User: The target is a glutaredoxin family protein from Algiphilus.

Target sequence: MNGPCLLTRPGCDLCDEFHAEWHAAFPGIELPRLNVDRDPALRQRFGGTIPVLLDESDREVCRVCFDRLACEPLAVRMGRDS

Starting minibinder: MSPIAIKAKAAYKNNPKFRELLKKYFPAFSDDTLREIFTSDSPRDVRIAVFLYYKVLAKEAAQ

Computed backbone of the complex, before any changes:
Amino acid sequence: MNGPCLLTRPGCDLCDEFHAEWHAAFPGIELPRLNVDRDPALRQRFGGTIPVLLDESDREVCRVCFDRLACEPLAVRMGRDS
Amino acid sequence: MSPIAIKAKAAYKNNPKFRELLKKYFPAFSDDTLREIFTSDSPRDVRIAVFLYYKVLAKEAAQ
């Protein structure tokens, strides 16, 4: 799993909010969502504290609360690679 | 620890209705995860506890 993604779960209001804040802050930069329950390792590691934003190296950028300062360098890199 | 972080942790510890509202509004969090967030002193978990505390207050005010 080598691209940035937002780890989510269906019915997660905080996940929907994070996703909406990302797209408001970085229009045109799509943030893929990945259902944490479809991967047992991700579910065990992250499933209790979502959403979690992972960068292209699978490192945590931030979780639960959208953090624009933490997210902006990633969004800039994603815009270059699109 | 900030005064709001103290309030958030105290609400979790002492107010069963607050704990019920957390589960109502944030069903993606297990009971064990909420306990860890509100009892941990790590800066990350304290920030999350304060965030969730304000979210509960805001959702209740909108009722």

Expert: Every structure and every change in binding described here is a prediction, not a measurement.

User: What does T33L do to the binder?

Expert: T33L is predicted to impair binding. In helix 3, T33 rests against the target's G48 and hydrogen bonds to its backbone. Leucine cannot make that bond, which may explain the loss, though the mutant has no reliable pose to inspect. The starting design remains the incumbent, the best so far.

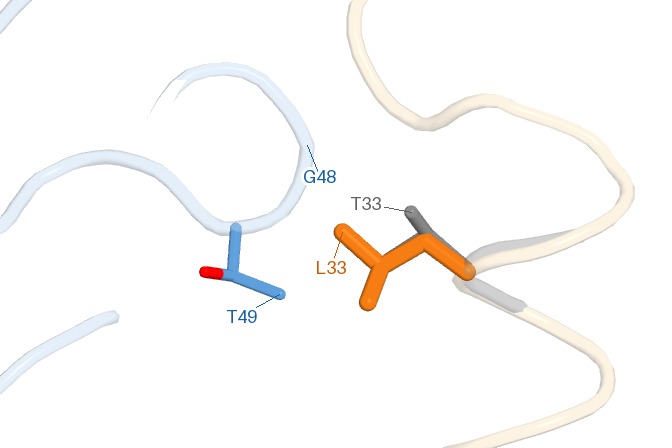
T33L laid onto the earlier design's pose near target G48 and T49, with the old side chain gray, the new one orange and target residues blue. The close-ups each come from a single predicted structure, whose polar contacts are dashed; a bond that most other predictions lack is treated as absent in the text.

User: What about A28F?

Expert: A28F is predicted to improve binding and becomes the incumbent. In the binder's loop, A28 touches target C12 and makes a backbone hydrogen bond to target R9. F28 gives up that bond but lies against the target's R9, G11, C12 and I50, and the broader coverage probably helps. Elsewhere, binder S30 and R47 gain hydrogen bonds to the target backbone at G48 and F66, respectively, and binder T33 meets target T49, while binder R44 stops packing against target R63.

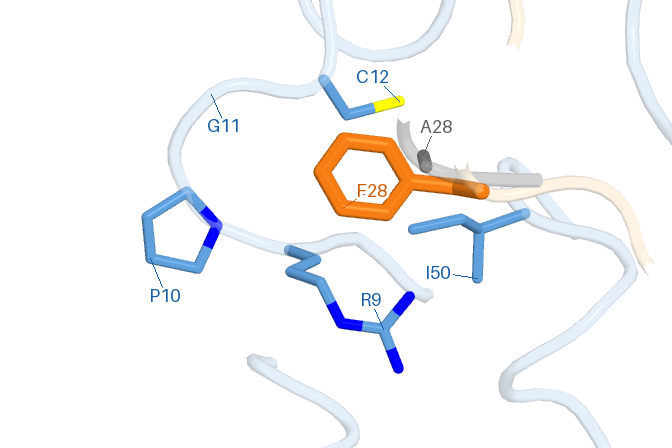
A28F with target R9, P10, G11, C12 and I50.

User: How does E36Y fare?

Expert: It is predicted to be deleterious, so E36 stays. This helix 3 glutamate only grazes target R63, and tyrosine finds no lasting partner. Binder F28 also loses target I50, and the hydrogen bonds just gained by S30 and R47 disappear. An acid may be the better neighbour for the target's arginine.

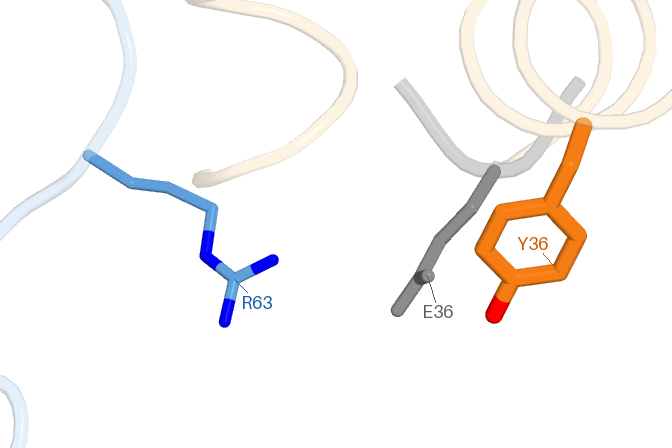
E36Y beside target R63.

User: And I48M, in helix 4?

Expert: I48M is predicted to impair binding severely and is dropped. I48 sits against target V64, whereas the mutant cannot be placed with confidence. Both side chains are hydrophobic, so the branched, less flexible shape of isoleucine may be what matters.

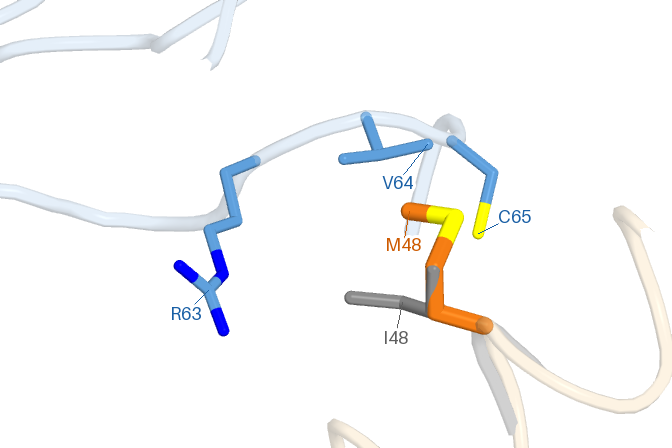
I48M laid onto the earlier design's pose, with target R63, V64 and C65.

User: What happens with E20A and V46T together?

Expert: The pair is predicted to be beneficial, and both mutations are carried forward. Neither position 20 in helix 2 nor position 46 in helix 4 holds a steady contact with the target, before or after. Binder E36 gains a salt bridge to target R63, while binder R47 loses one to target D67 and binder F28 leaves target I50. These shifts do not clearly explain the gain, and neither mutation can be credited alone.

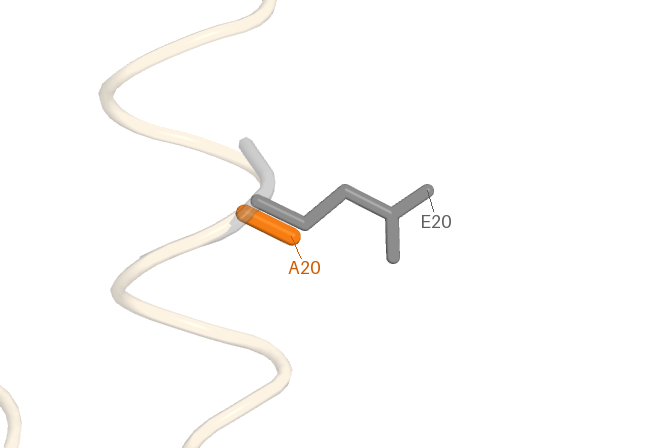
E20A, with no target residue near enough to draw.

User: What does F29Y do in the loop?

Expert: F29Y is predicted to impair binding, and the incumbent stands. F29 nestles against the target's L14, T49 and V64. Tyrosine keeps L14 and T49, trades V64 for G48 and hydrogen bonds to the backbone of target I50. Meanwhile, binder S30 and T33 lose their hydrogen bonds to target G48, and binder E36 loses its salt bridge. Accommodating the hydroxyl seems to cost more than it returns.

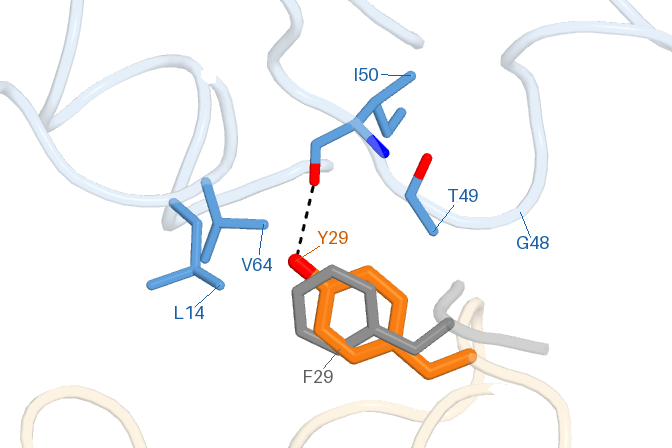
F29Y among target L14, G48, T49, I50 and V64.

User: Suppose F28K is combined with F29W?

Expert: That mutant is predicted to be strongly deleterious and is set aside. In the incumbent, F28 covers target R9, G11 and C12, and F29 covers target L14, T49 and V64; the mutant yields no trustworthy pose. Lysine might be repelled by R9, or tryptophan might be too large, but their effects cannot be separated.

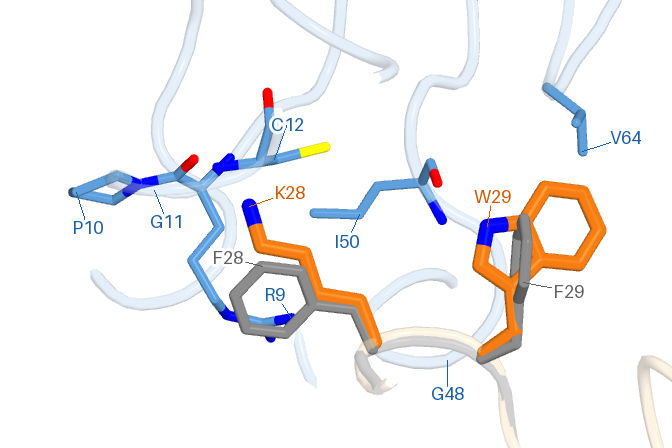
F28K and F29W laid onto the earlier design's pose, with target R9, P10, G11, C12, G48, I50 and V64.

User: And F29Y with R47Y?

Expert: Together they are predicted to impair binding greatly, so neither is kept. Y29 makes the same contacts as it does alone, and the hydrogen bonds to target G48 vanish again, as does binder T33's contact with target T49. In helix 4, R47 bonds to the backbone of target F66 and leans on target D67, whereas Y47 touches only target C65. Since F29Y alone does less harm, replacing the arginine probably adds to the damage.

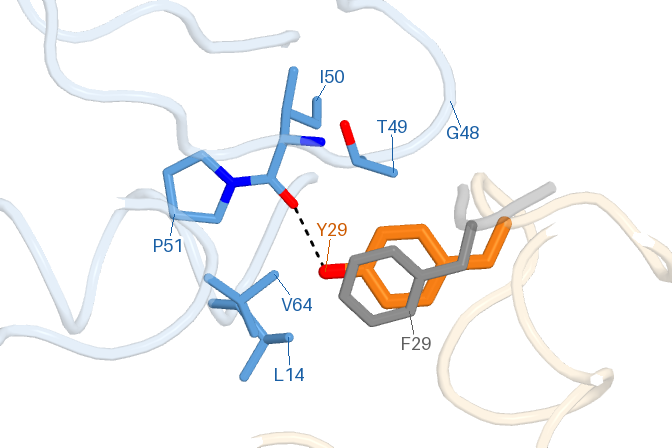
F29Y with target L14, G48, T49, I50, P51 and V64.

User: What is the prediction for L52Y?

Expert: L52Y is predicted to be highly deleterious, leaving the incumbent in place. L52, in helix 4, only brushes target L14 and V64, yet with tyrosine no dependable complex emerges. Such light contacts explain little, though a larger ring with a polar tip may not fit there.

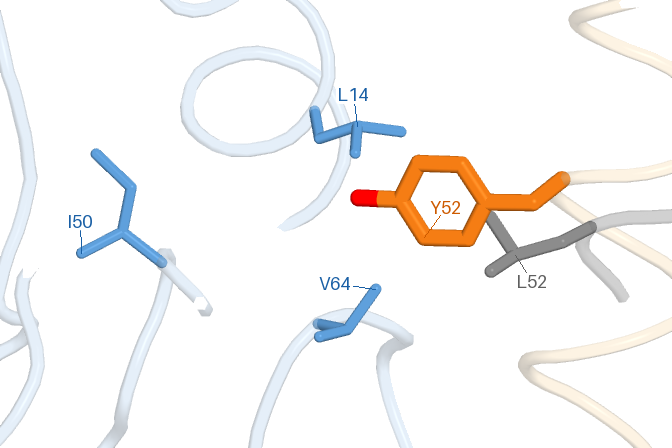
L52Y near target L14, I50 and V64.

User: How about E36D plus F51W?

Expert: This combination is predicted to impair binding sharply and is discarded. Binder E36 pairs with target R63, and F51 in helix 4 lies against target L14, V64 and C65. The mutant's placement is uncertain. Aspartate may fall short of the arginine, or tryptophan may crowd the hydrophobic patch, and either could be responsible.

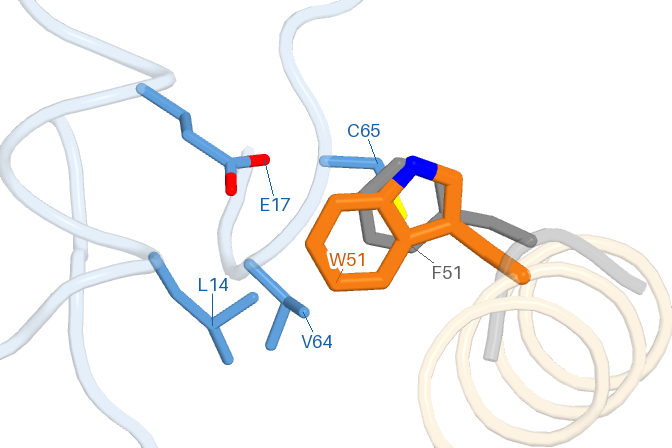
F51W with target L14, E17, V64 and C65.

User: What comes of F29L?

Expert: F29L is predicted to improve binding greatly, making this mutant the incumbent. Leucine keeps target T49 and V64 and lets go of L14. Binder F28 regains target I50 and binder S30 settles against target G48, although binder F51 loses target V64. A smaller hydrophobic side chain plausibly lets the loop seat more closely.

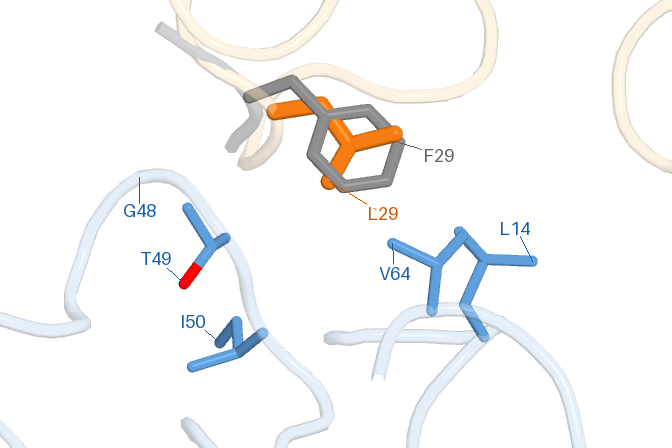
F29L among target L14, G48, T49, I50 and V64.

User: On that background, what does F28R do?

Expert: It is predicted to be strongly deleterious, so F28 stays. Phenylalanine contacts target R9, C12 and I50, while arginine retains only R9 and puts positive charge beside positive charge. Repulsion and lost packing probably outweigh the gains elsewhere, where binder L29 reaches target L14 and binder R44 bonds to the backbone of target V61.

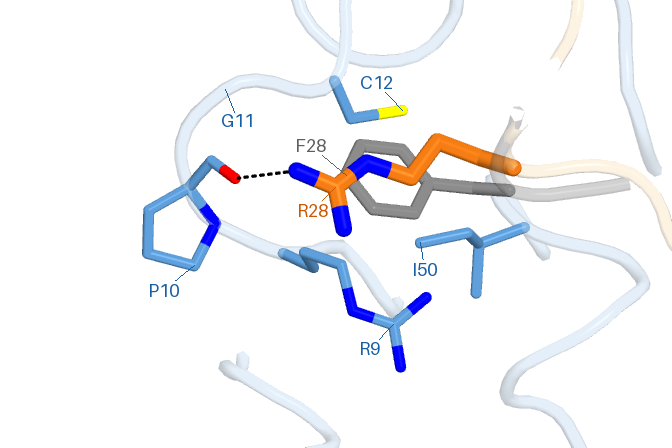
F28R with target R9, P10, G11, C12 and I50.

User: And L52K?

Expert: L52K is predicted to impair binding severely and is not retained. In the incumbent, L52 rests on target V64; with lysine, the binder has no well-defined position. A charge is probably costly against this nonpolar surface. Taken with L52Y, this suggests a preference for a moderately sized, nonpolar side chain.

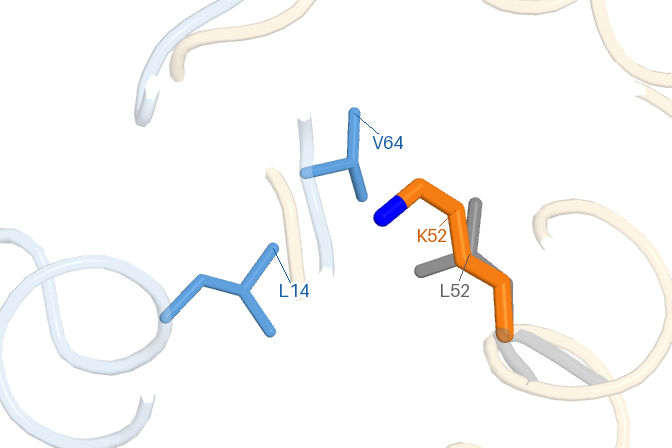
L52K laid onto the earlier design's pose, with target L14 and V64.

User: How does F28S compare?

Expert: F28S is predicted to be neutral, and the incumbent is unchanged. Serine gives up target R9 and C12 but still touches I50 and adds a hydrogen bond to its backbone. Binder L29 also picks up target L14, and binder R44 bonds to the backbone of target V61. These contacts appear to make up for the missing ring, so bulk is not the only option here.

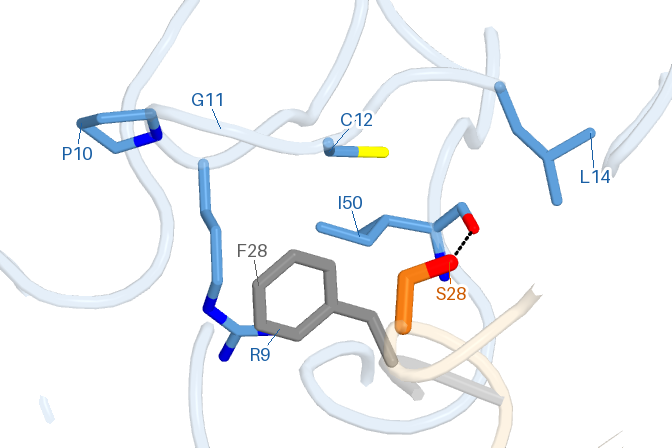
F28S with target R9, P10, G11, C12, L14 and I50.

User: What about R44S?

Expert: The mutation is predicted to leave binding about the same, and R44 is kept. This helix 4 arginine forms a salt bridge with target E60 in the starting design, but in the incumbent it merely skims target V61. Serine has no persistent contact, and there seems little to lose.

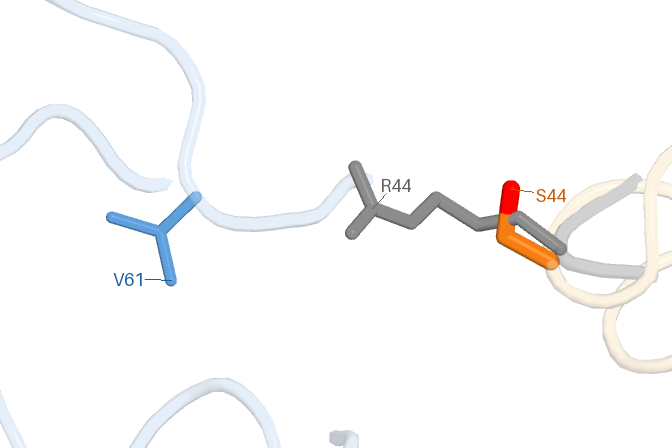
R44S beside target V61.

User: What does F28Y change?

Expert: F28Y is predicted to be neutral and does not displace the incumbent. Tyrosine keeps target C12 and I50, exchanges R9 for L14, and hydrogen bonds to target D13 and the L14 backbone. Binder K59 gains a salt bridge to D13, and binder R44 bonds to the backbone of target V61. The added polar contacts may only repay the cost of shedding water.

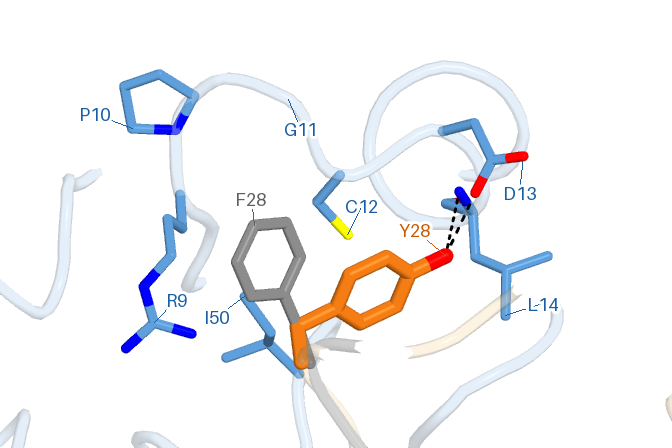
F28Y with target R9, P10, G11, C12, D13, L14 and I50.

User: How do L29K and F51Y fare together?

Expert: They are predicted to be highly deleterious, and both are dropped. Binder L29 sits on target T49 and V64, and binder F51 on target L14 and C65, but the mutant has no convincing bound arrangement. Each mutation adds polarity to a largely hydrophobic contact, so either or both could be at fault.

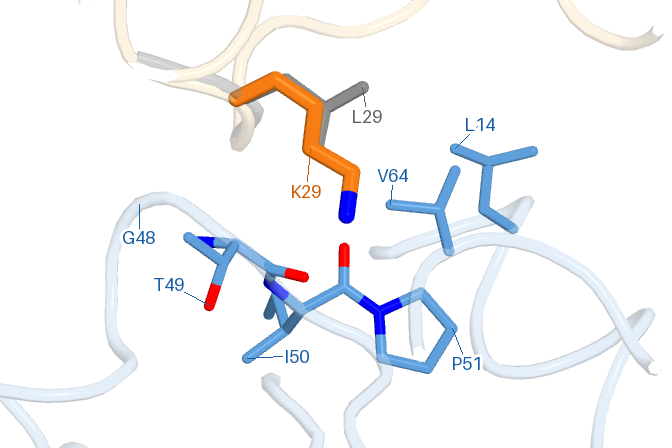
L29K laid onto the earlier design's pose, with target L14, G48, T49, I50, P51 and V64.

User: And R47L?

Expert: R47L is predicted to impair binding greatly, so the arginine stays. R47 hydrogen bonds to the backbone of target F66 and lies along target D67, while the mutant cannot be positioned reliably. Leucine's side chain has no hydrogen bond donor, and tyrosine also misses this bond, which suggests the site needs arginine's reach and polar tip.

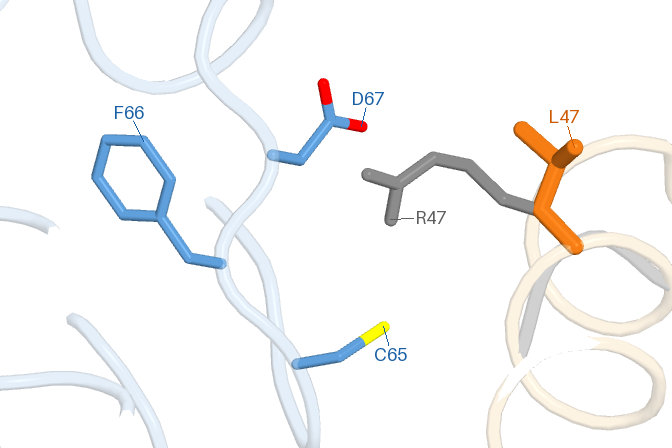
R47L laid onto the earlier design's pose, with target C65, F66 and D67.

User: What is the effect of S30N?

Expert: S30N is predicted to make no appreciable difference, and the incumbent holds. At this loop position, both residues touch target G48 and form a backbone-to-backbone hydrogen bond with it. That bond uses no side-chain atoms, which probably explains the tolerance.

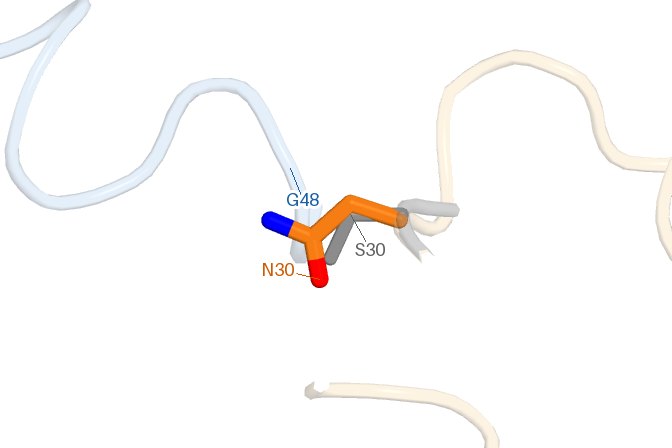
S30N beside target G48.

User: Which design comes out best overall?

Expert: The incumbent carrying E20A, A28F, F29L and V46T, which is predicted to bind far better than the starting design.

Final sequence: MSPIAIKAKAAYKNNPKFRALLKKYFPFLSDDTLREIFTSDSPRDTRIAVFLYYKVLAKEAAQ

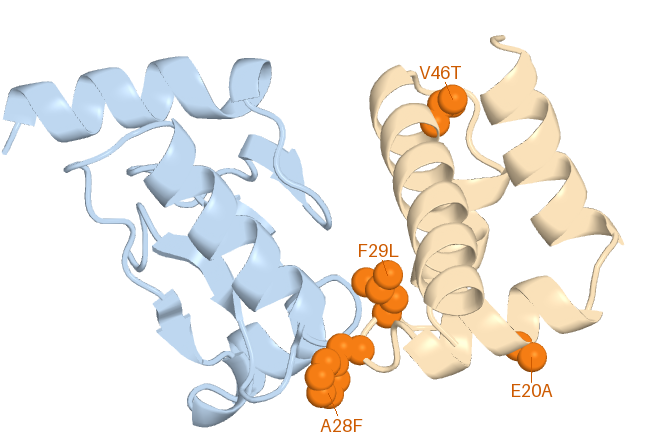
The whole final complex, with the target pale blue, the binder pale orange and the side chains that differ from the start as orange spheres.

User: What does this target want from a binder?

Expert: The predictions favor hydrophobic cover for the target's L14, T49, V64 and C65, supplied by the binder's F26 and L29 in the loop and I48, F51 and L52 in helix 4. Shape matters: leucine outperforms phenylalanine at 29, and isoleucine outperforms methionine at 48. Binder position 28 is more permissive, with phenylalanine, tyrosine and serine all reaching target I50 and faring alike.

Around that core, they favor hydrogen bonds to the target's backbone, from binder S30 and T33 to G48 and from binder R47 to F66. The modelled salt bridges join binder E36 and D45 to target R63, and binder K55 to target E17, though D45 and K55, like F26, are never varied. The binder tolerates asparagine at 30 and serine at 44.

They disfavor positive charge at binder position 28 beside target R9, tyrosine at 29 or 36, tyrosine or lysine at 52, and leucine in place of the hydrogen-bonding side chains at 33 and 47.